# Fitting a minibinder to the strands and loops of CoA pyrophosphatase

A surface that mixes aromatic rings, charged side chains and exposed backbone poses a chemical problem: a binder must cover the nonpolar parts while replacing the hydrogen bonds that polar groups lose when water leaves. The site considered here, on a CoA pyrophosphatase from Pseudomonadota, presented such a mixture across several strands and loops.

Target sequence: MTRSVLHDPEHSHPTPGPLTPAAVLVPIIPRGEGASVLLTRRPDTMPHHAGQIAFPGGKIESGDAGPVAAALRETEEETGLSPEFAEILGCLPVHDTATGFSIVPVVARVLPGYSLSPCAVEVAEMFEAPLDFLMDAANYSVHTARWRGKLRRYHAVSYGDYFIWGATAAVLVNLRKQVYG

Starting minibinder, 70 residues: GEREALATAMAVYDRLGPEAWKDMARLYRRLLRDRGSLDPEIFAEHLAKEGFDLTKEEVDAVFYKFIEDQ

Predicted structure:
């Protein structure tokens, strides 16, 4: 059984359809004998996604060569992480959100020598969570929200005071599945 | 329906401003985390305790917006 995240990187153009194409970077930073994942928190004062924990990323634009390029571009804009310090390991399966997005999660190993400079307009906070913690299924729970008979279920994990949920938690669950099968 | 709810939620944002919106979003996340499940009636009760003066329709719309943001 392989423990690698992905065997073959996939680089493709977004598929046209009713969903908005997006890409995120899953930045894995080696830290001594372990690793961490770099995450952001969105500003609380904007009307959309207020205060949500997210991977760096965004919509795939017409000028992007594909989802990897979009993820790297958005990550540099949001975090200051230069693409030269992001070694692409591969992609996770596309994650379609109930909110109309089709997200390509691009997994990268962060190389030594990088620096970070958060864009205050787009990112209220950057933090690292231990990869081992995020890959431990015992740390996850299922949460629900009900609206006019519509039930939404989603995974969540709390790391200290950070509540990681929604699409971000779903991508982490899929990363775990790729690592352990 | 859903489009009207989103429009109502944005009108709430415009009326109350970003600081009130921040407080409502934080409350939503806290309640969802602490309870495992949440609906507009529970959200309305806690908003009222925090001093928010929203109609039932406004709470329902804001709740939907926060669901959609995930």
């Amino acid at each position: 059984m392989t423990r690698s995240v992905l065997h073959d990187p996939e680089h493709s153009h977004p598929t046209p359809g009713p969903l908005t194409p997006a890409a995120v970077l899953v930045p894995i930073i080696p830290r001594g004998e372990g690793a961490s994942v770099l995450l952001t928190r969105r500003p609380d004062t904007m009307p959309h996604h207020a205060g949500q924990i997210a991977f760096p990323g965004g919509k795939i634009e017409s000028g992007d060569a594909g989802p990897v390029a979009a993820a790297l571009r958005e990550t540099e804009e949001e975090t200051g992480l230069s693409p030269e310090f992001a070694e692409i390991l591969g992609c996770l399966p596309v994650h379609d959100t109930a909110t109309g997005f089709s997200i390509v999660p691009v997994v990268a190993r962060v190389l030594p020598g990088y620096s970070l400079s958060p864009c205050a307009v787009e990112v209220a906070e950057m933090f690292e969570a231990p990869l081992d913690f995020l890959m431990d299924a015992a740390n996850y729970s299922v949460h629900t929200a009900r609206w006019r008979g519509k039930l939404r279920r989603y995974h969540a994990v709390s790391y200290g005071d950070y509540f990681i949920w929604g699409a971000t938690a779903a991508v982490l669950v899929n990363l775990r599945k790729q690592v352990y099968g | 329906g859903e489009r009207e709810a989103l429009a109502t939620a944005m009108a709430v944002y415009d009326r109350l401003g970003p600081e009130a919106w921040k407080d409502m979003a934080r409350l939503y996340r806290r309640l969802l985390r602490d309870r495992g499940s949440l609906d507009p009636e529970i959200f309305a009760e806690h908003l009222a305790k925090e001093g928010f003066d929203l109609t039932k329709e406004e709470v329902d719309a804001v709740f939907y917006k926060f669901i959609e943001d995930q």

All structures and binding effects described here came from computation, not experiment. Each mutant was made from the best design so far, called the template, and compared with it. Substituted residues always belong to the binder, and the partners they touch belong to the target.

## The Pro47 loop and the tryptophan-bearing strands

The first mutant carried Trp21→Arg + Ser37→Thr. Trp21, in helix 2, lay against the target's Pro47 and hydrogen-bonded to its backbone, while the loop residue Ser37 touched Thr144. Predicted binding was greatly reduced, and no reliable bound arrangement emerged. Losing an aromatic ring against proline was a plausible cause, although neither substitution was tested alone.

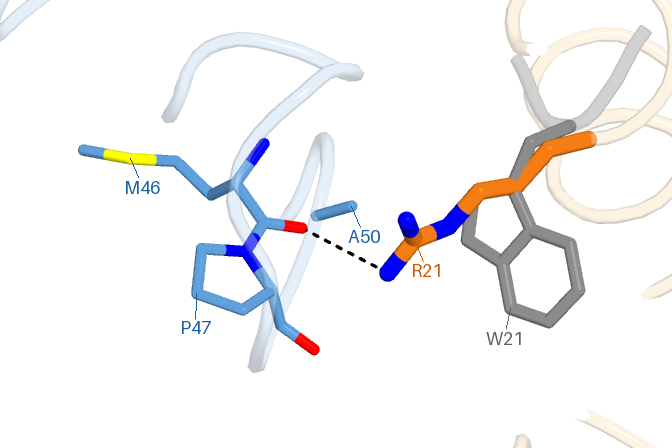
Trp21→Arg is shown near target Met46, Pro47 and Ala50, with the old side chain gray, the new one orange and target residues blue. In every panel, a dashed line is a polar contact in that particular model; some don't hold up in repeat predictions, and the text doesn't count them.

Pro18→Asn + Leu38→His + Gln70→Val altered separate regions. Pro18 in helix 2 touched Thr45, the loop backbone at Leu38 paired with that of Thr144 and Arg146, and the terminal Gln70 rested on Tyr154 and Trp165. The combination was predicted to be very harmful. The binder could not be placed with confidence, leaving the cause unresolved.

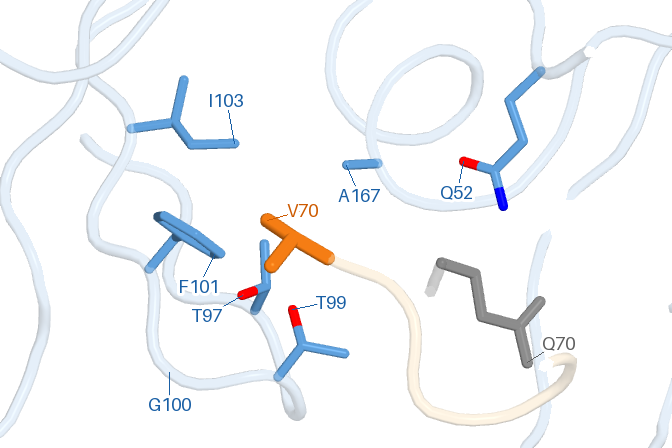
Gln70→Val is laid onto the template's pose near target Gln52, Thr99, Phe101 and Ala167.

Asp60→Leu changed a helix 4 residue that lay against Trp147, hydrogen-bonded to it and formed a salt bridge with Arg148. Predicted binding fell sharply. There was no dependable complex to inspect, but leucine has neither charge nor side-chain hydrogen bonding, so the carboxylate's interactions probably mattered.

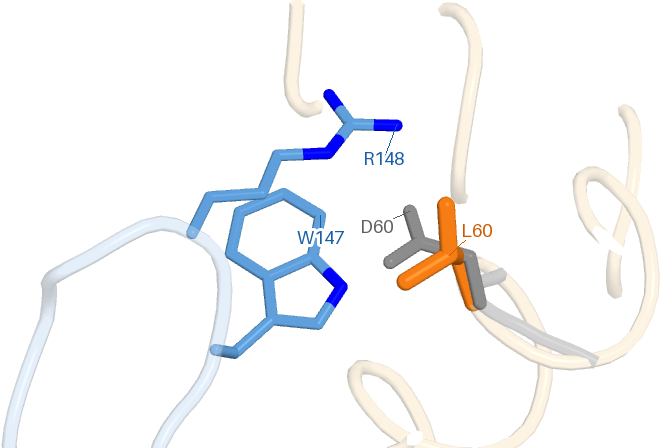
Asp60→Leu is laid onto the template's pose beside target Trp147 and Arg148.

In Met10→Leu + Tyr13→His + Leu32→Glu, both helix 1 residues had touched Pro47, with Tyr13 also bonding to the Thr45 backbone. Leu32 in helix 2 had covered His143 and Trp165. This mutant was predicted to be strongly harmful, and its position on the target was uncertain. Burying a carboxylate among aromatic rings may have been costly, though the helix 1 substitutions could also have contributed.

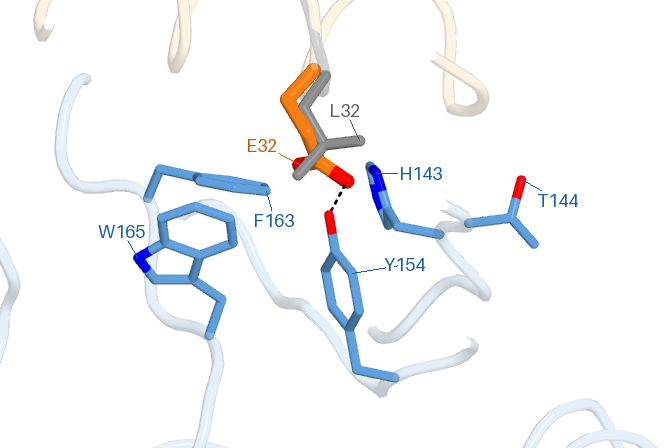
Leu32→Glu is shown among target His143, Tyr154, Phe163 and Trp165.

Met10→Glu + Lys65→Ile replaced the methionine beside Pro47 and a helix 4 lysine that touched and hydrogen-bonded to His48. Predicted binding was reduced, again without a trustworthy pose. Either the new charge beside proline or the loss of lysine's amino group could have been responsible.

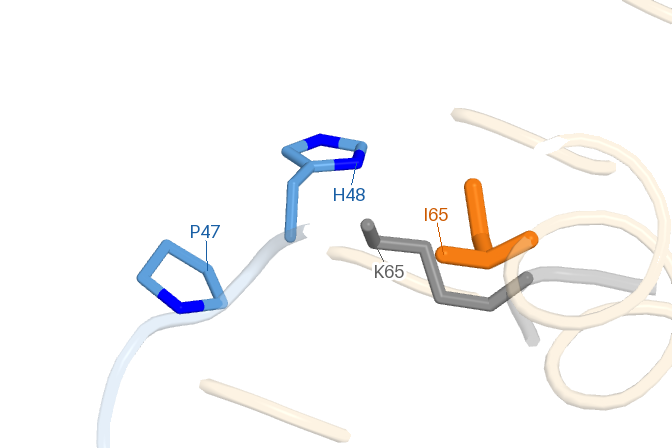
Lys65→Ile is shown beside target Pro47 and His48.

Pro18→Asn had already been tried in combination; Pro18→Ile + Asp69→Leu changed that neighbor of Thr45 again. Asp69, in helix 4, had nestled against His48 and His49 and bonded to the His49 backbone. Predicted binding was much reduced, with no well-defined complex. Leucine could not have kept aspartate's side-chain hydrogen bond, but its effect was inseparable from the loss of proline. The starting design remained the template.

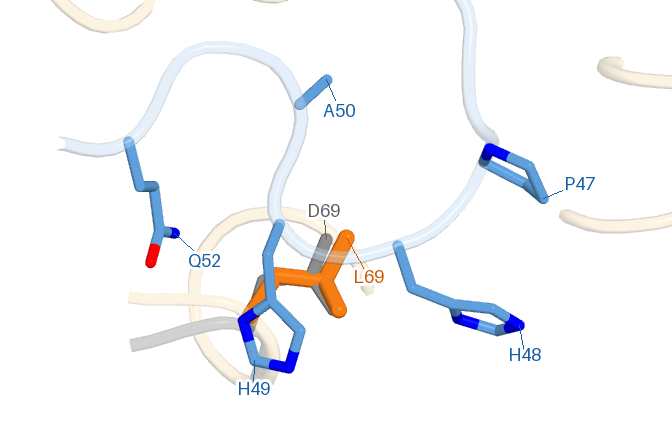
Asp69→Leu is laid onto the template's pose near target His48, His49 and Gln52.

## The strand edge and the surface around Trp165

Leu38→Val changed the loop residue whose backbone paired with Thr144 and Arg146. It was predicted to be harmless but offered no clear gain, and was not retained. Valine preserved the pairing and touched Ala145, suggesting that the main chain did most of the work here.

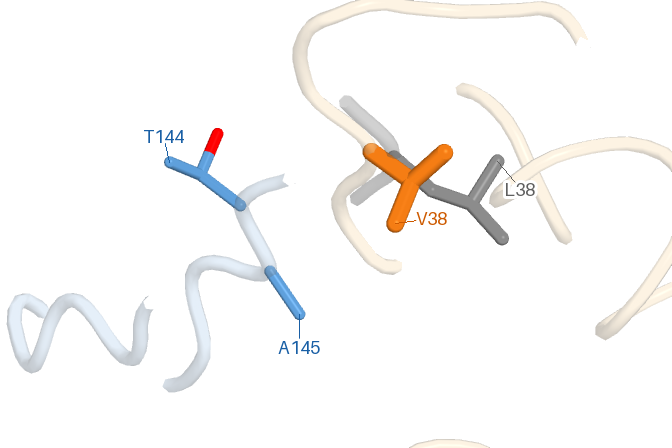
Leu38→Val is shown beside target Thr144 and Ala145.

Gln70→Ser shortened the terminal residue lying on Tyr154 and Trp165. Predicted binding was improved, and this mutant became the template. Serine kept those contacts, hydrogen-bonded to Trp165 and paired its backbone with that of Ala167. The added bonds probably secured the end of the chain.

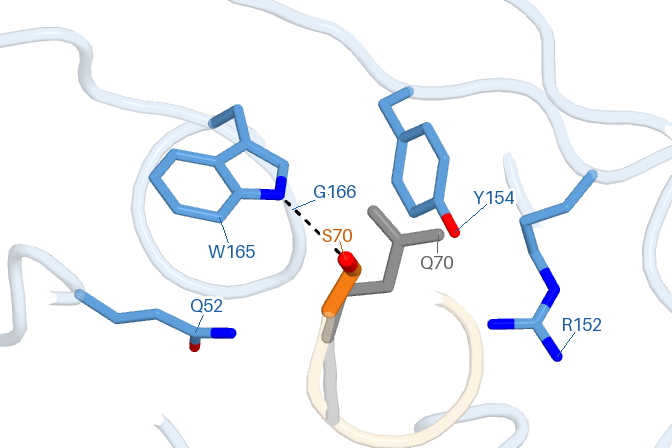
Gln70→Ser is shown near target Gln52, Tyr154 and Trp165.

Leu32→Phe enlarged a side chain that touched His143, Tyr154 and Trp165 in this template. The substitution was predicted to be helpful and was carried forward. Phenylalanine kept those partners and a backbone hydrogen bond to His143, while also reaching Thr144 and Phe163. Its broad ring apparently covered this aromatic patch more fully.

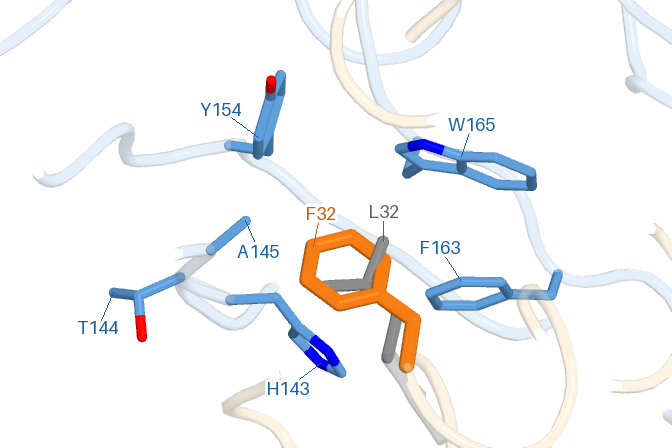
Leu32→Phe is shown among target His143, Thr144, Tyr154, Phe163 and Trp165.

Glu68→Ala + Ser70→Gln trimmed a helix 4 side chain and restored the original terminus. Glu68 had touched Ala98 and Thr99, bonded to the Thr99 backbone and formed a salt bridge with Arg152; Ser70 had bonded to Trp165 and Ala167. Predicted binding was improved, and both substitutions entered the template.

Ala68 only grazed its neighbors, and the binder's Glu2 now paired with Arg152. Gln70 kept the Ala167 bond and gained bonds to Gln52 and the Trp165 backbone. Since serine had earlier outperformed glutamine, alanine may have supplied the gain or allowed glutamine to settle differently, but no mutant isolated it.

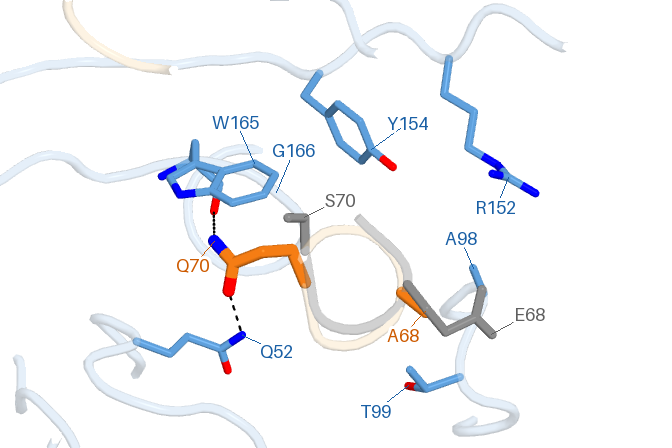
Glu68→Ala + Ser70→Gln is shown with target Gln52, Ala98, Thr99, Arg152 and Trp165.

## The Trp147 ring

Tyr64→Leu replaced a helix 4 ring resting on Trp147. Predicted binding was reduced, so tyrosine stayed. Leucine still touched Trp147, and the contacts alone did not explain the loss. A flat ring may simply have matched the indole better than a branched side chain.

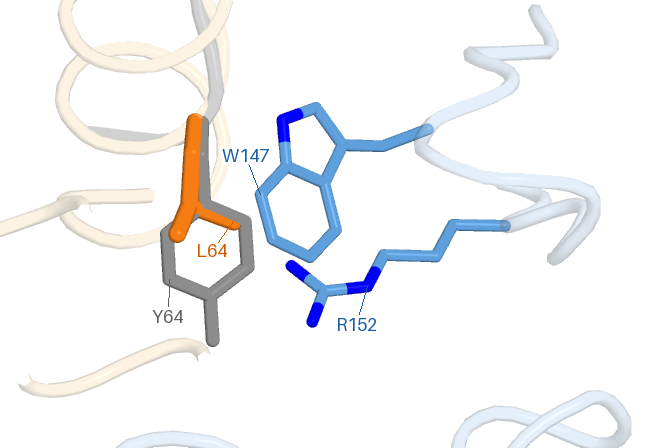
Tyr64→Leu is shown beside target Trp147 and Arg152.

Arg3→Glu + Met24→Ile + Tyr64→Leu combined that substitution with changes in helices 1 and 2, at positions lacking persistent target contact. It was predicted to be harmful and was set aside. Glu3 and Ile24 found no lasting partners, while the binder's Trp21 and Gln70 lost bonds to the backbones of Pro47 and Trp165, respectively. Leu64, already unfavorable alone, probably explained at least part of the result.

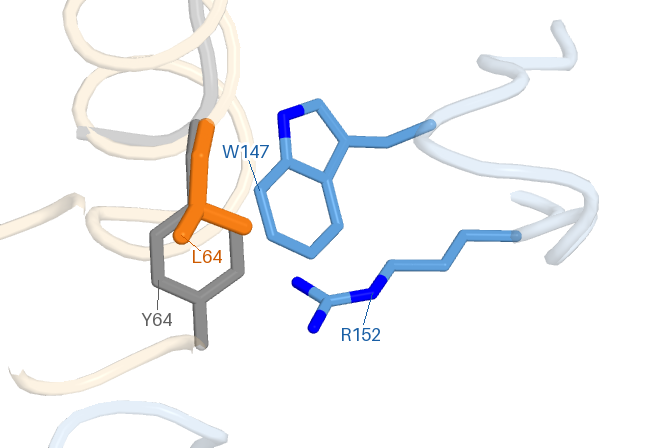
Tyr64→Leu in the triple mutant is shown with target Trp147 and Arg152.

## The face of helix 2

Arg26→Lys changed a residue that lay against Asp44 and formed a salt bridge with it. Predicted binding was essentially unchanged, and the template was kept. Lysine scarcely reached Asp44, suggesting that this bridge was dispensable, perhaps because the binder's Arg29 also paired with that aspartate.

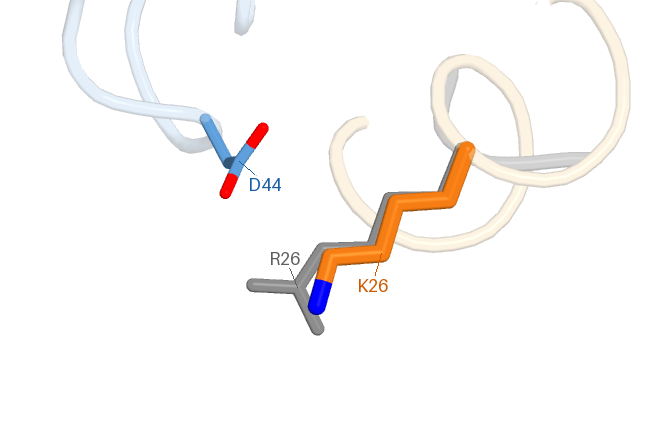
Arg26→Lys is shown beside target Asp44.

Arg26→Lys + Tyr28→Phe + Asp34→Glu repeated that change, removed the hydroxyl from a ring touching Trp165 and lengthened a side chain with no regular target partner. Together they were predicted to be helpful, and all were adopted. Lys26 touched Asp44, Phe28 remained on Trp165 and Glu34 stayed unengaged. Nearby, the binder's Arg33 gained hydrogen bonds to Ser158 and the backbones of Gly160 and Asp161, a possible source of the gain. Lysine's neutrality alone pointed toward position 28 or 34, without distinguishing them.

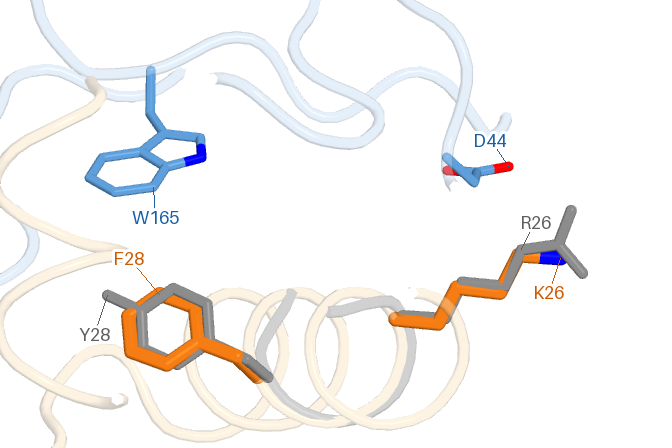
Arg26→Lys + Tyr28→Phe is shown with target Asp44 and Trp165.

Phe32→Leu restored the starting residue where the ring had spanned His143, Thr144, Ala145, Tyr154, Phe163 and Trp165. Predicted binding was reduced, and phenylalanine was retained. Leucine no longer reached Thr144, Ala145 or Tyr154, and the binder's Arg33 lost its bonds to Gly160 and Asp161. This supported the inference that the patch favored broad coverage.

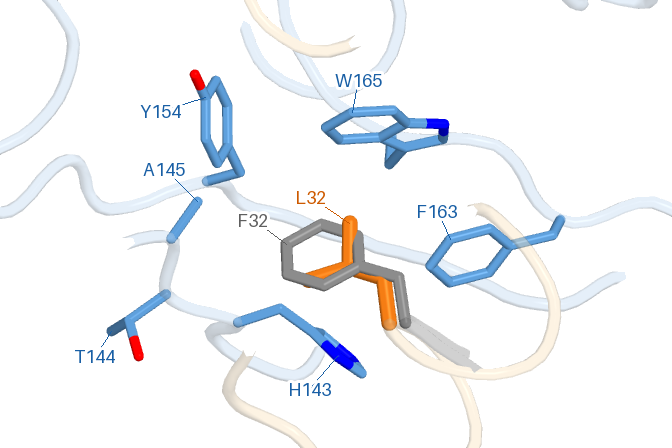
Phe32→Leu is shown among target His143, Thr144, Ala145, Tyr154, Phe163 and Trp165.

## The whole interface

The best design carried Arg26→Lys + Tyr28→Phe + Leu32→Phe + Asp34→Glu + Glu68→Ala, and its predicted binding was greatly improved over the start.

Final sequence: GEREALATAMAVYDRLGPEAWKDMAKLFRRLFRERGSLDPEIFAEHLAKEGFDLTKEEVDAVFYKFIADQ

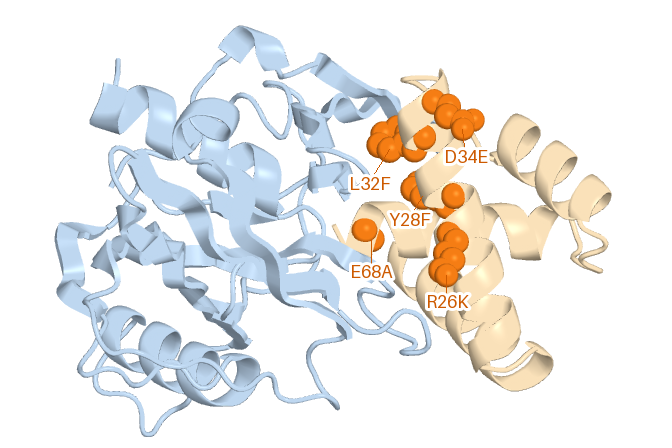
The final complex is shown with the target pale blue, the binder pale orange and side chains that differ from the start as orange spheres.

The predictions most directly favored phenylalanine at binder position 32 for the patch around Trp165, tyrosine at 64 against Trp147, and aspartate at 60 beside Trp147 and Arg148. Leucine was predicted to weaken binding at each. They also favored a small or flexible polar residue at 70, with serine or glutamine serving in different settings. Position 38 tolerated valine, which kept the backbone pairing, and position 26 accepted either arginine or lysine.

With less certainty, because the substitutions came in groups, the predictions favored keeping the binder's Met10, Tyr13, Pro18 and Trp21 around target Thr45 and Pro47, and its Lys65 and Asp69 beside target His48 and His49. They argued against putting charges into nonpolar contacts, and against exchanging hydrogen-bonding side chains for aliphatic ones where the binder met that histidine loop.